# A minibinder against a CheW-like domain-containing protein

The target was a CheW-like domain-containing protein from Oxalobacteraceae.

Target sequence: MKLIEFKCQDHRFGLPIACVRRALLSAQPTVLPGAPEVVLGVLNIGSEVITIIDFRRRIGLPGGAIDTSQRLIIVELANCSVGFLVDDVLGITDRDVCGLADVPQQLAGADFVKAIIRLDDGLCIILDPERFLFEDEIALLRNALGAA

Starting binder sequence: MKTYIFYAEDGREVKVTLYQNDERFYIYIRMGKNHELYVIPASEASERPDREIAREFVELFLNQ

Predicted starting complex, target first:
């Protein structure tokens, strides 16, 4: 399984590499009133309005001011693209799916967790980016982006 | 997926990891604590050997 791996604090995550469009330095998004709390705002990237998601908040960590060492990963979904604000990009990896670990109970209800791979020095949590926003959050975001 | 090793003028090792699918070419470069991920359209890479592309992005990385 080919991944783009990234970190948020002390945790390692992976995205299927084919969904990664770009990696950029962090930038301050424009606040989008009415958007879900996990949405930091929007940025114009390549003539597209890209919704920027606070990855820390999504996984239950405290948010904070955007740090210049952080990165944006632009992820292509089935019908749009979104940006994930992450702490750092770690690399391109090829992970053996035969090493899948059981999902810990604290993650068992997280629809956005596709798989977990046990590594020598911890875990790599593989994400399903299509499930990263909940249905009520998608509705809030759609309304905030404007019935305009 | 391919890996190449280059050396900076001061002897530090520069490791390059490359991956290509039908749409995109992915280049990850690491030298010690410094690292970058570059993503370009596959069409911009299809005419050239991977090692040549890696060297150009290493030069870009070292000059930033």
């Amino acid at each position: 399984m080919k991944l783009i791996e990234f970190k948020c604090q002390d945790h390692r995550f992976g995205l299927p590499i084919a969904c990664v469009r770009r990696a950029l330095l962090s930038a301050q998004p424009t606040v989008l009133p009415g958007a879900p709390e996990v949405v930091l705002g929007v940025l114009n990237i390549g003539s597209e309005v890209i919704t920027i998601i606070d990855f820390r908040r999504r996984i239950g960590l405290p948010g904070g001011a955007i740090d210049t060492s952080q990165r944006l990963i632009i992820v292509e979904l089935a019908n749009c693209s979104v940006g994930f604000l992450v702490d750092d990009v770690l690399g391109i990896t090829d992970r053996d799916v035969c090493g899948l670990a059981d999902v810990p109970q604290q993650l068992a209800g997280a629809d956005f967790v596709k798989a977990i791979i046990r590594l020598d020095d911890g875990l790599c949590i593989i994400l399903d980016p299509e499930r990263f926003l909940f249905e009520d959050e998608i509705a809030l975001l759609r309304n905030a982006l404007g019935a305009a | 997926m391919k890996t190449y090793i280059f050396y900076a003028e001061d002897g530090r090792e520069v490791k390059v990891t490359l991956y290509q699918n039908d749409e995109r070419f992915y280049i990850y470069i690491r030298m010690g604590k410094n690292h970058e991920l570059y993503v370009i359209p596959a069409s911009e890479a299809s005419e050239r050997p991977d090692r040549e592309i890696a060297r150009e992005f290493v030069e870009l990385f070292l000059n930033q």

Every structure and outcome here reflects how a structure prediction model saw the interface, and none was measured in a lab.

## The tyrosines and strand 4

The first design carried Y19F+Y28F, which, from what the model said, likely had little effect on binding. On strand 2 of the binder, F19 lay against target K2 and I17 just as the tyrosine had. On strand 3, F28 kept its contact with target L90, G91 and I92, but lost the packing against V89 and the hydrogen bonds to the backbone of V89 and L90. The rings therefore seemed to matter more than the hydroxyls. The starting sequence remained the working design, the one on which the next edits were made.

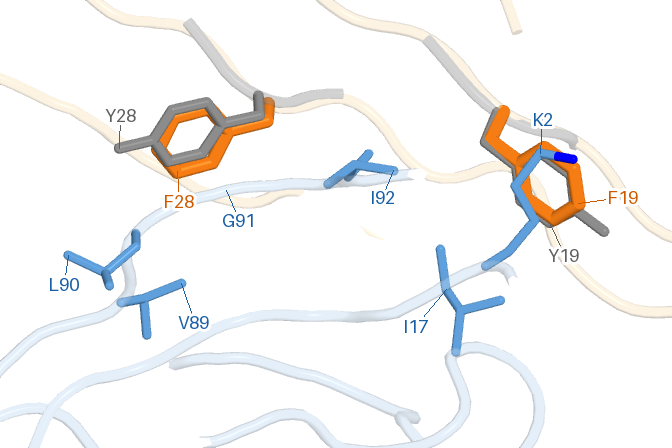
Y19F+Y28F beside target K2, I17 and V89 to I92, with old side chains in gray, new ones in orange and target residues in blue. Each close-up shows one of several predicted models, with close polar atoms joined by dashes; only those that persist from model to model count as bonds in the text.

One would expect the next design, Y26E+L37Y, to bind far more weakly than the working design. Binder Y26 had rested on target I17 and V20 and hydrogen-bonded to their backbone, while binder L37, on strand 4, had sat among target I4, A23, V89 and I92. The model could not place the variant reliably, so there were no new contacts to read. A charge in place of the ring, or a bulky phenol in the leucine's hydrophobic site, could each have been responsible.

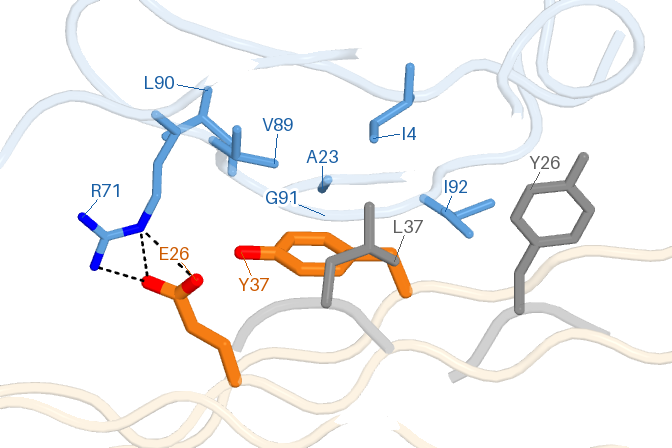
Y26E+L37Y with target I4, A23, R71 and V89 to I92.

With N21Y+H35K, the predicted association deteriorated sharply, and the binder's position became uncertain. Its loop residue N21 had only grazed target A18, whereas H35 had leaned on target D88 and hydrogen-bonded to both D88 and the V89 backbone. Lysine might look a natural partner for aspartate, but it may not have reproduced that geometry. The new tyrosine could not be ruled out either.

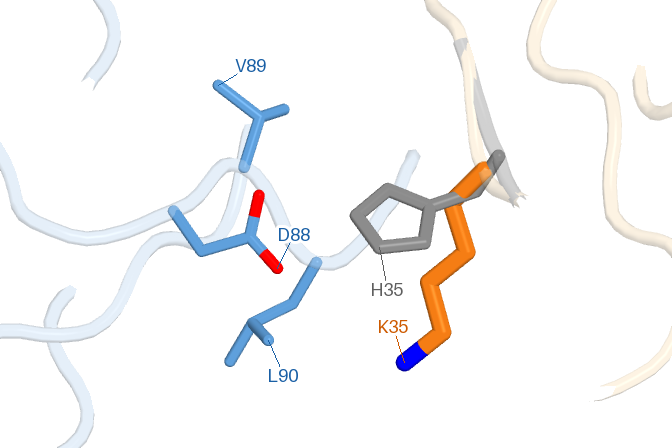
H35K laid onto the earlier design's pose, near target D88, V89 and L90.

Given R24T+L37E, the design was expected to fall far short of the working design in binding. Binder R24 had formed a salt bridge with target E76, hydrogen-bonded to the backbone of A18 and lain against R21 despite their like charges. No dependable complex emerged for the variant. Threonine was probably too short to do the arginine's job, and glutamate at 37 would have put a charge among hydrophobic side chains.

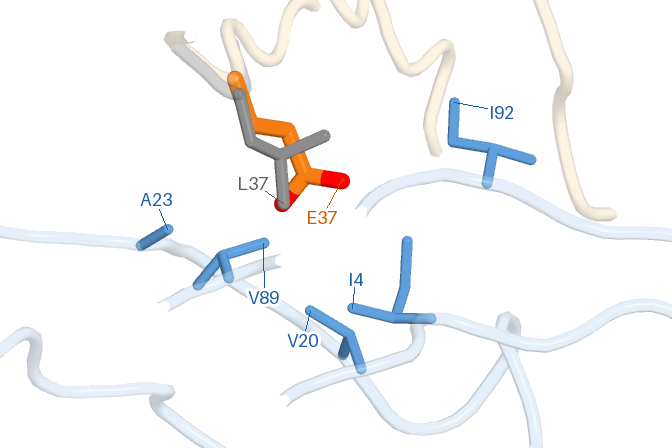
L37E superimposed on the earlier design's pose, among target I4, V20, A23, V89 and I92.

## The turn into strand 4

The K33R+N34D design was predicted to be a stronger binder than the working design, and it took over that role. Neither position, one in the loop and the other at the start of strand 4, made a consistent contact with the target before or after. Nearby, binder H35 actually lost its hydrogen bond to the backbone of target V89. The contacts did not explain the gain.

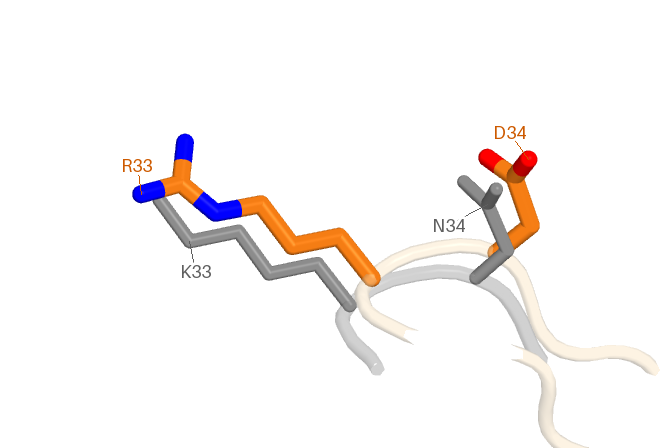
K33R+N34D, with no target residue near enough to be drawn.

## Position 37 and its neighbours

In terms of predicted binding, E36K+L37M made the binder much inferior to the new working design. Binder E36 had formed a salt bridge with target R71, and the lysine, with its reversed charge, found no lasting partner. M37 still reached target I4, A23 and I92 but no longer V89. Both the broken ion pair and the altered packing were plausible causes, and this design could not separate them.

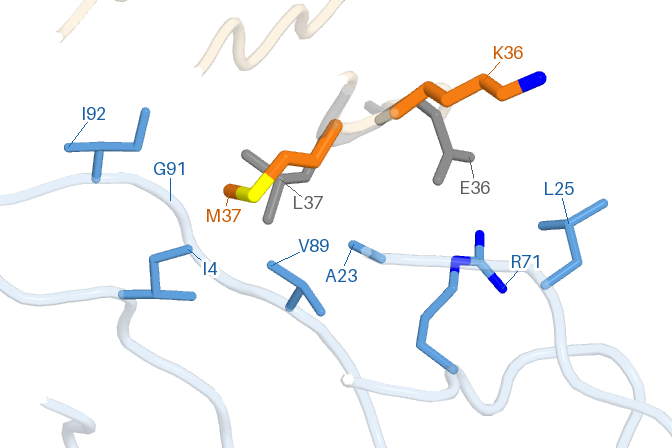
E36K+L37M with target I4, A23, R71, V89 and I92.

From what the model said, E36G+L37V likely diminished binding greatly. It gave no trustworthy arrangement of the two chains. Glycine removed the carboxylate that had paired with target R71, and it is also a poor strand former. Valine suits a strand well, but it is shorter than leucine and may not have reached far enough toward target I4, V89 and I92.

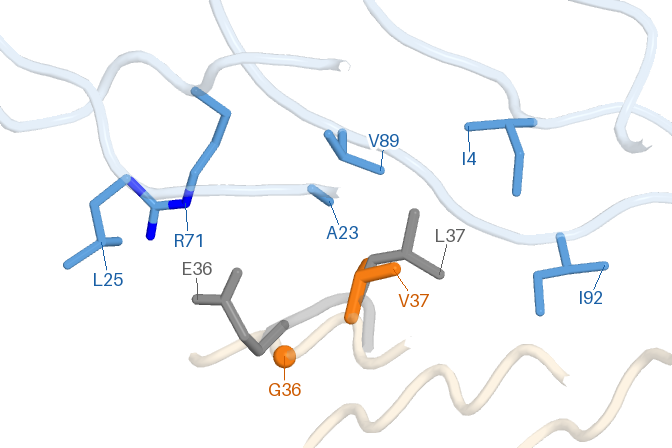
E36G+L37V laid onto the earlier design's pose, with target I4, A23, R71, V89 and I92.

One would expect the L37I+V39M design to bind much more weakly than the working design. Binder V39 had lain against target R21 and R22, next to the leucine's site. Both edits kept the strand hydrophobic, yet the model could no longer settle on a complex. That suggested shape mattered here as well: isoleucine branches closer to the backbone than leucine does, and methionine is longer than valine.

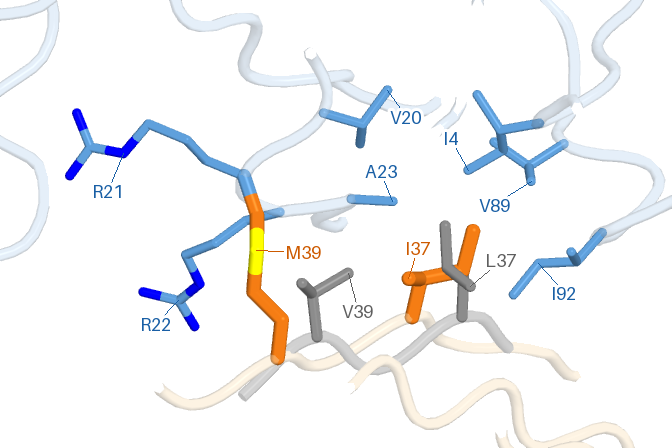
L37I+V39M with target I4, V20 to A23, V89 and I92.

With Y19L+L37R, the modelled association seemed to deteriorate badly, leaving no reliable interface to inspect. Y19L removed the ring that had covered target K2 and I17. L37R brought a long, charged side chain to the hydrophobic patch around target I4 and I92. On chemical grounds the arginine was the likelier culprit, though it was not tried alone.

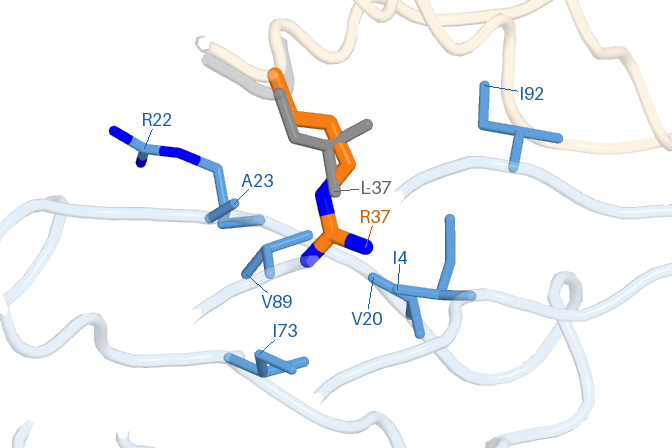
L37R placed on the earlier design's pose, with target I4, V20, A23, I73, V89 and I92.

## Around target I92 and D88

Given M1R+T17M, the design was expected to bind far less well than the working design. Binder M1 had touched target K2, I92 and T93, and T17 on strand 2 had also rested on I92. The variant could not be positioned with any certainty. Arginine may have been repelled by target K2, or methionine may have been too large for the space the threonine had filled.

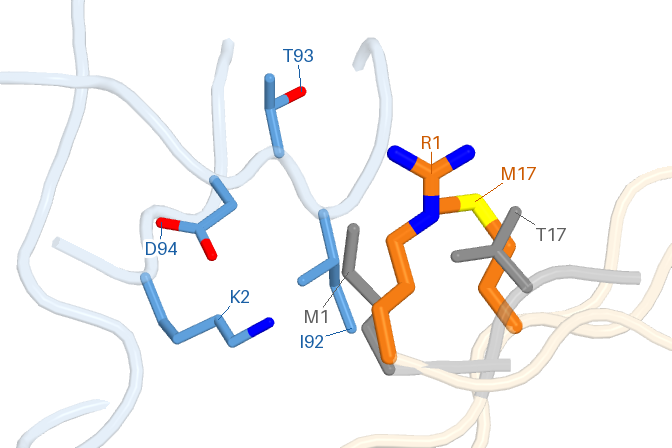
M1R+T17M beside target K2, I92, T93 and D94.

The V14I+H35N design was computed to be a stronger binder than the working design, and both edits were carried forward. Position 14 had no regular target contact with either side chain. N35 gave up the histidine's packing against target D88 but kept a hydrogen bond to it, and added a backbone hydrogen bond with target R71.

The rest of the interface shifted too. Binder R30 gained a salt bridge with target D88 and a hydrogen bond to the V89 backbone, binder Y19 reached target I92, and binder E23 no longer sat near the like charge of target E76. In exchange, binder R24 and Y26 lost their hydrogen bonds to the backbone of target A18 and V20, respectively. The richer polar network around D88 was a plausible source of the gain, although a contribution from V14I could not be excluded.

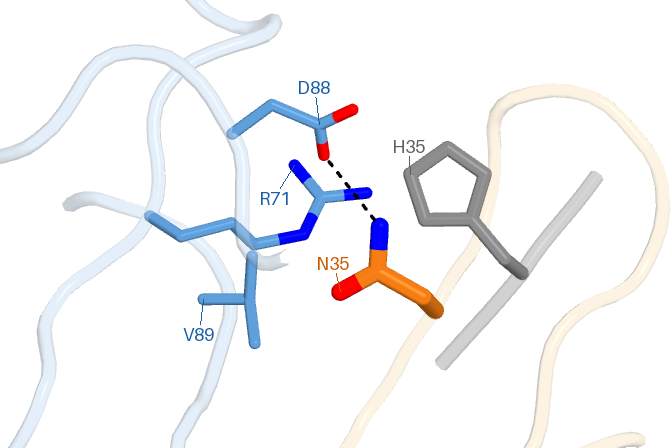
H35N with target R71, D88 and V89.

## The periphery and strand 3

In terms of binding, N21D+I53V was predicted to leave the binder on par with the working design, and the edits were not kept. Neither loop position 21 nor position 53, in helix 2, engaged the target consistently before or after. That probably explained why an added charge and a smaller side chain made so little difference.

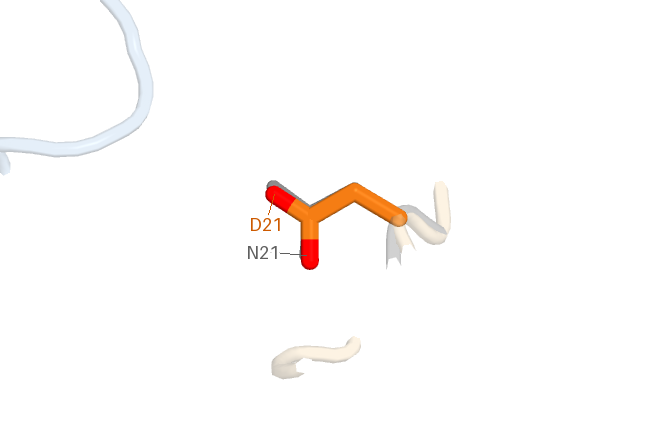
N21D, with no target residue close enough to show.

From what the model said, Y26L+E36S likely weakened binding a great deal. L26 touched target I17 and I92 but could not make the tyrosine's hydrogen bond to the I17 backbone. Binder E36 by now only brushed target A23 and L24, and serine likewise brushed A23. Binder R24 gained packing against target A18 and hydrogen bonds to the backbone of A18 and V20, and moved clear of the charge on R21, apparently without making up the loss. The contacts pointed toward the missing tyrosine, though E36S may have shared the blame.

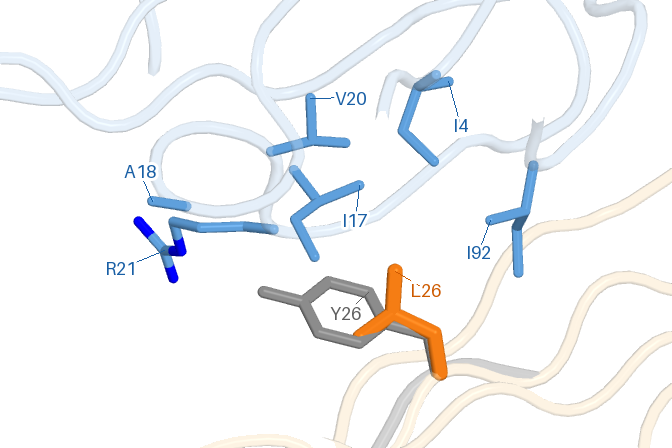
Y26L among target I4, I17, A18, V20, R21 and I92.

One would expect F6L+N21D to bind about as tightly as the working design, which stayed in place. Position 6, on strand 1, made no sustained contact with the target as either phenylalanine or leucine, and the same held for both residues at 21. The modelled binder seemed to tolerate a smaller hydrophobic residue away from the interface.

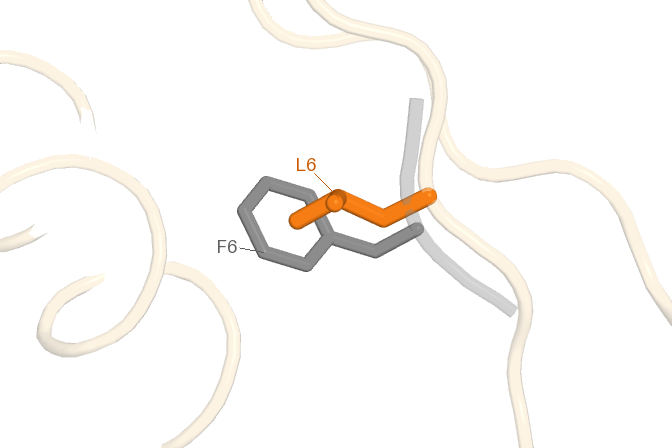
F6L, with no target residue within drawing range.

With F25V+E47G, the predicted association seemed to hold, and the working design again went unchanged. Neither position had a persistent target contact before or after. F25 sat between the binder's contact residues R24 and Y26, but side chains alternate sides along a strand, so it presumably faced away. Elsewhere, binder R24 regained its hydrogen bond to the backbone of target A18 and left the like charge of R21, while binder L37 lost contact with target R22, to no evident net effect.

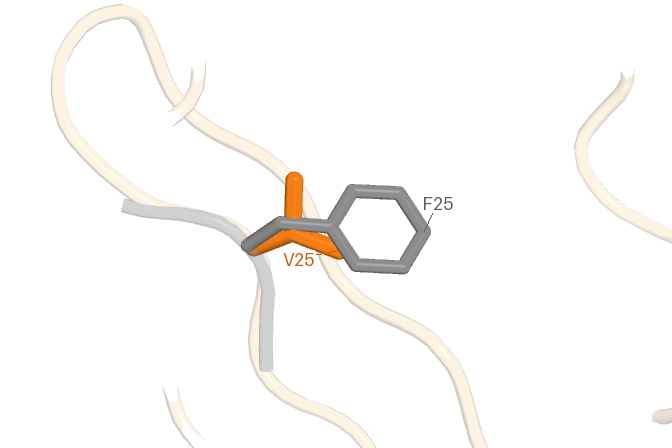
F25V, with no target residue near enough to appear.

## Strand 4 and the loops

Given E36D+V39Y, the design was expected to fall well short of the working design in binding, and the model found no convincing placement for it. Binder E36 had only skimmed target A23 and L24, and V39 had rested on target R21. Tyrosine may have been too large at 39, which would also fit the earlier design with methionine there. Aspartate, which is less at home in a strand than glutamate, could have contributed as well.

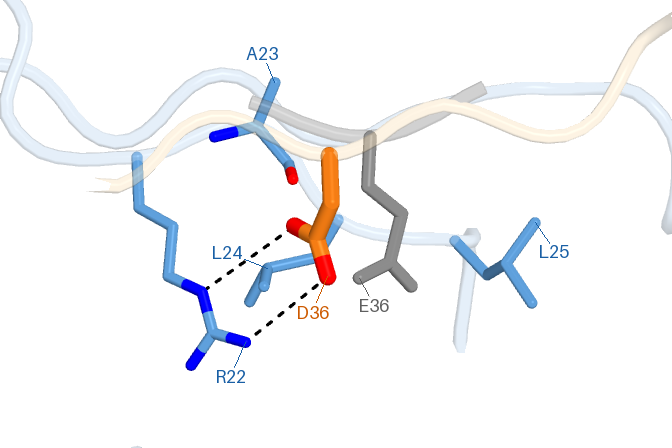
E36D beside target R22, A23, L24 and L25.

The N21D+R48M design was essentially no different from the working design in predicted binding, and it was not taken forward. Both loop positions lacked stable target contacts with the old and the new side chains. Like the other designs carrying N21D, it suggested that a negative charge at 21 mattered little.

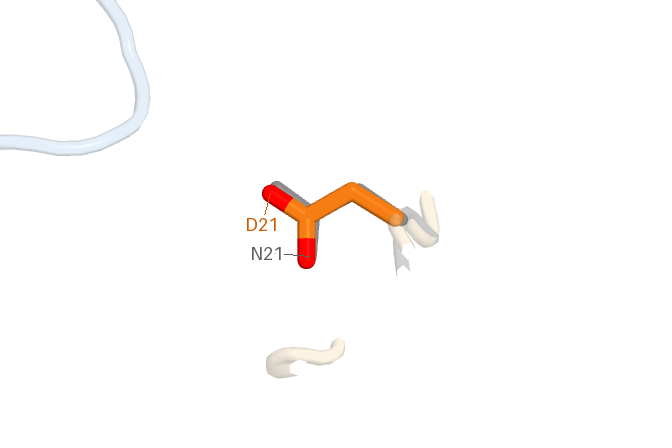
N21D, shown without target residues because none lay close enough.

In terms of modelled binding, R33Y+L37M made the binder inferior to the working design, and it was set aside. Y33 preserved the backbone hydrogen bond that binder R33 had by then formed with target R71. M37 kept the leucine's main-chain hydrogen bond with target A23 and its packing against I4, A23 and I92, while trading R22 for V20. So small a change in contacts explained little. The flexible methionine may have fitted less well than leucine, consistent with E36K+L37M, but it was paired with another edit both times.

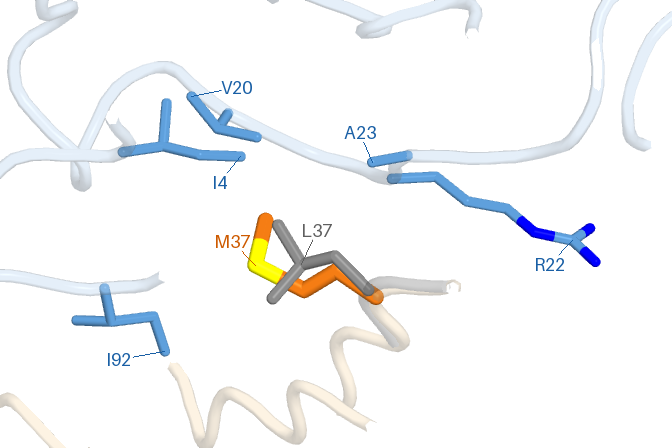
L37M among target I4, V20, R22, A23 and I92.

## The interface as a whole

The best design overall carried V14I+K33R+N34D+H35N, and it was predicted to bind far better than the starting design, with a confidently modelled interface.

Final binder sequence: MKTYIFYAEDGREIKVTLYQNDERFYIYIRMGRDNELYVIPASEASERPDREIAREFVELFLNQ

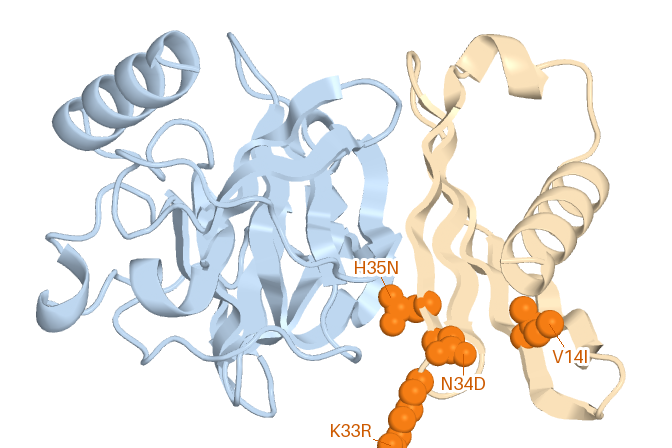
The final complex, with the target in pale blue, the binder in pale orange and the side chains that differ from the start as orange spheres.

The predictions favored a binder that paired the backbone of strand 4 with target A23 and set a leucine at 37 against target I4, A23 and I92. Every design that replaced this leucine fared worse, whether with a charged, aromatic or other aliphatic residue, although each also carried a second edit. Aromatic rings at binder 19 and 28 covered target K2, I17 and the stretch from V89 to I92, and phenylalanine served about as well as tyrosine there in the starting design. The model also favored keeping binder Y26 on target I17, a compact V39 against target R21, and M1 and T17 on target I92.

At the polar edge, the favored arrangement had binder N35 and R30 engaging target D88, with backbone hydrogen bonds from binder 33 and 35 to target R71. Binder positions 6, 25, 47, 48 and 53 accepted the substitutions tried, as 21 accepted aspartate, without predicted gain. As far as paired edits could show, the predictions argued against charge or a change of shape at 37, extra bulk at 39 and loss of the tyrosine at 26. They also advised caution in replacing binder E36, since every design that did so was predicted to bind much more weakly.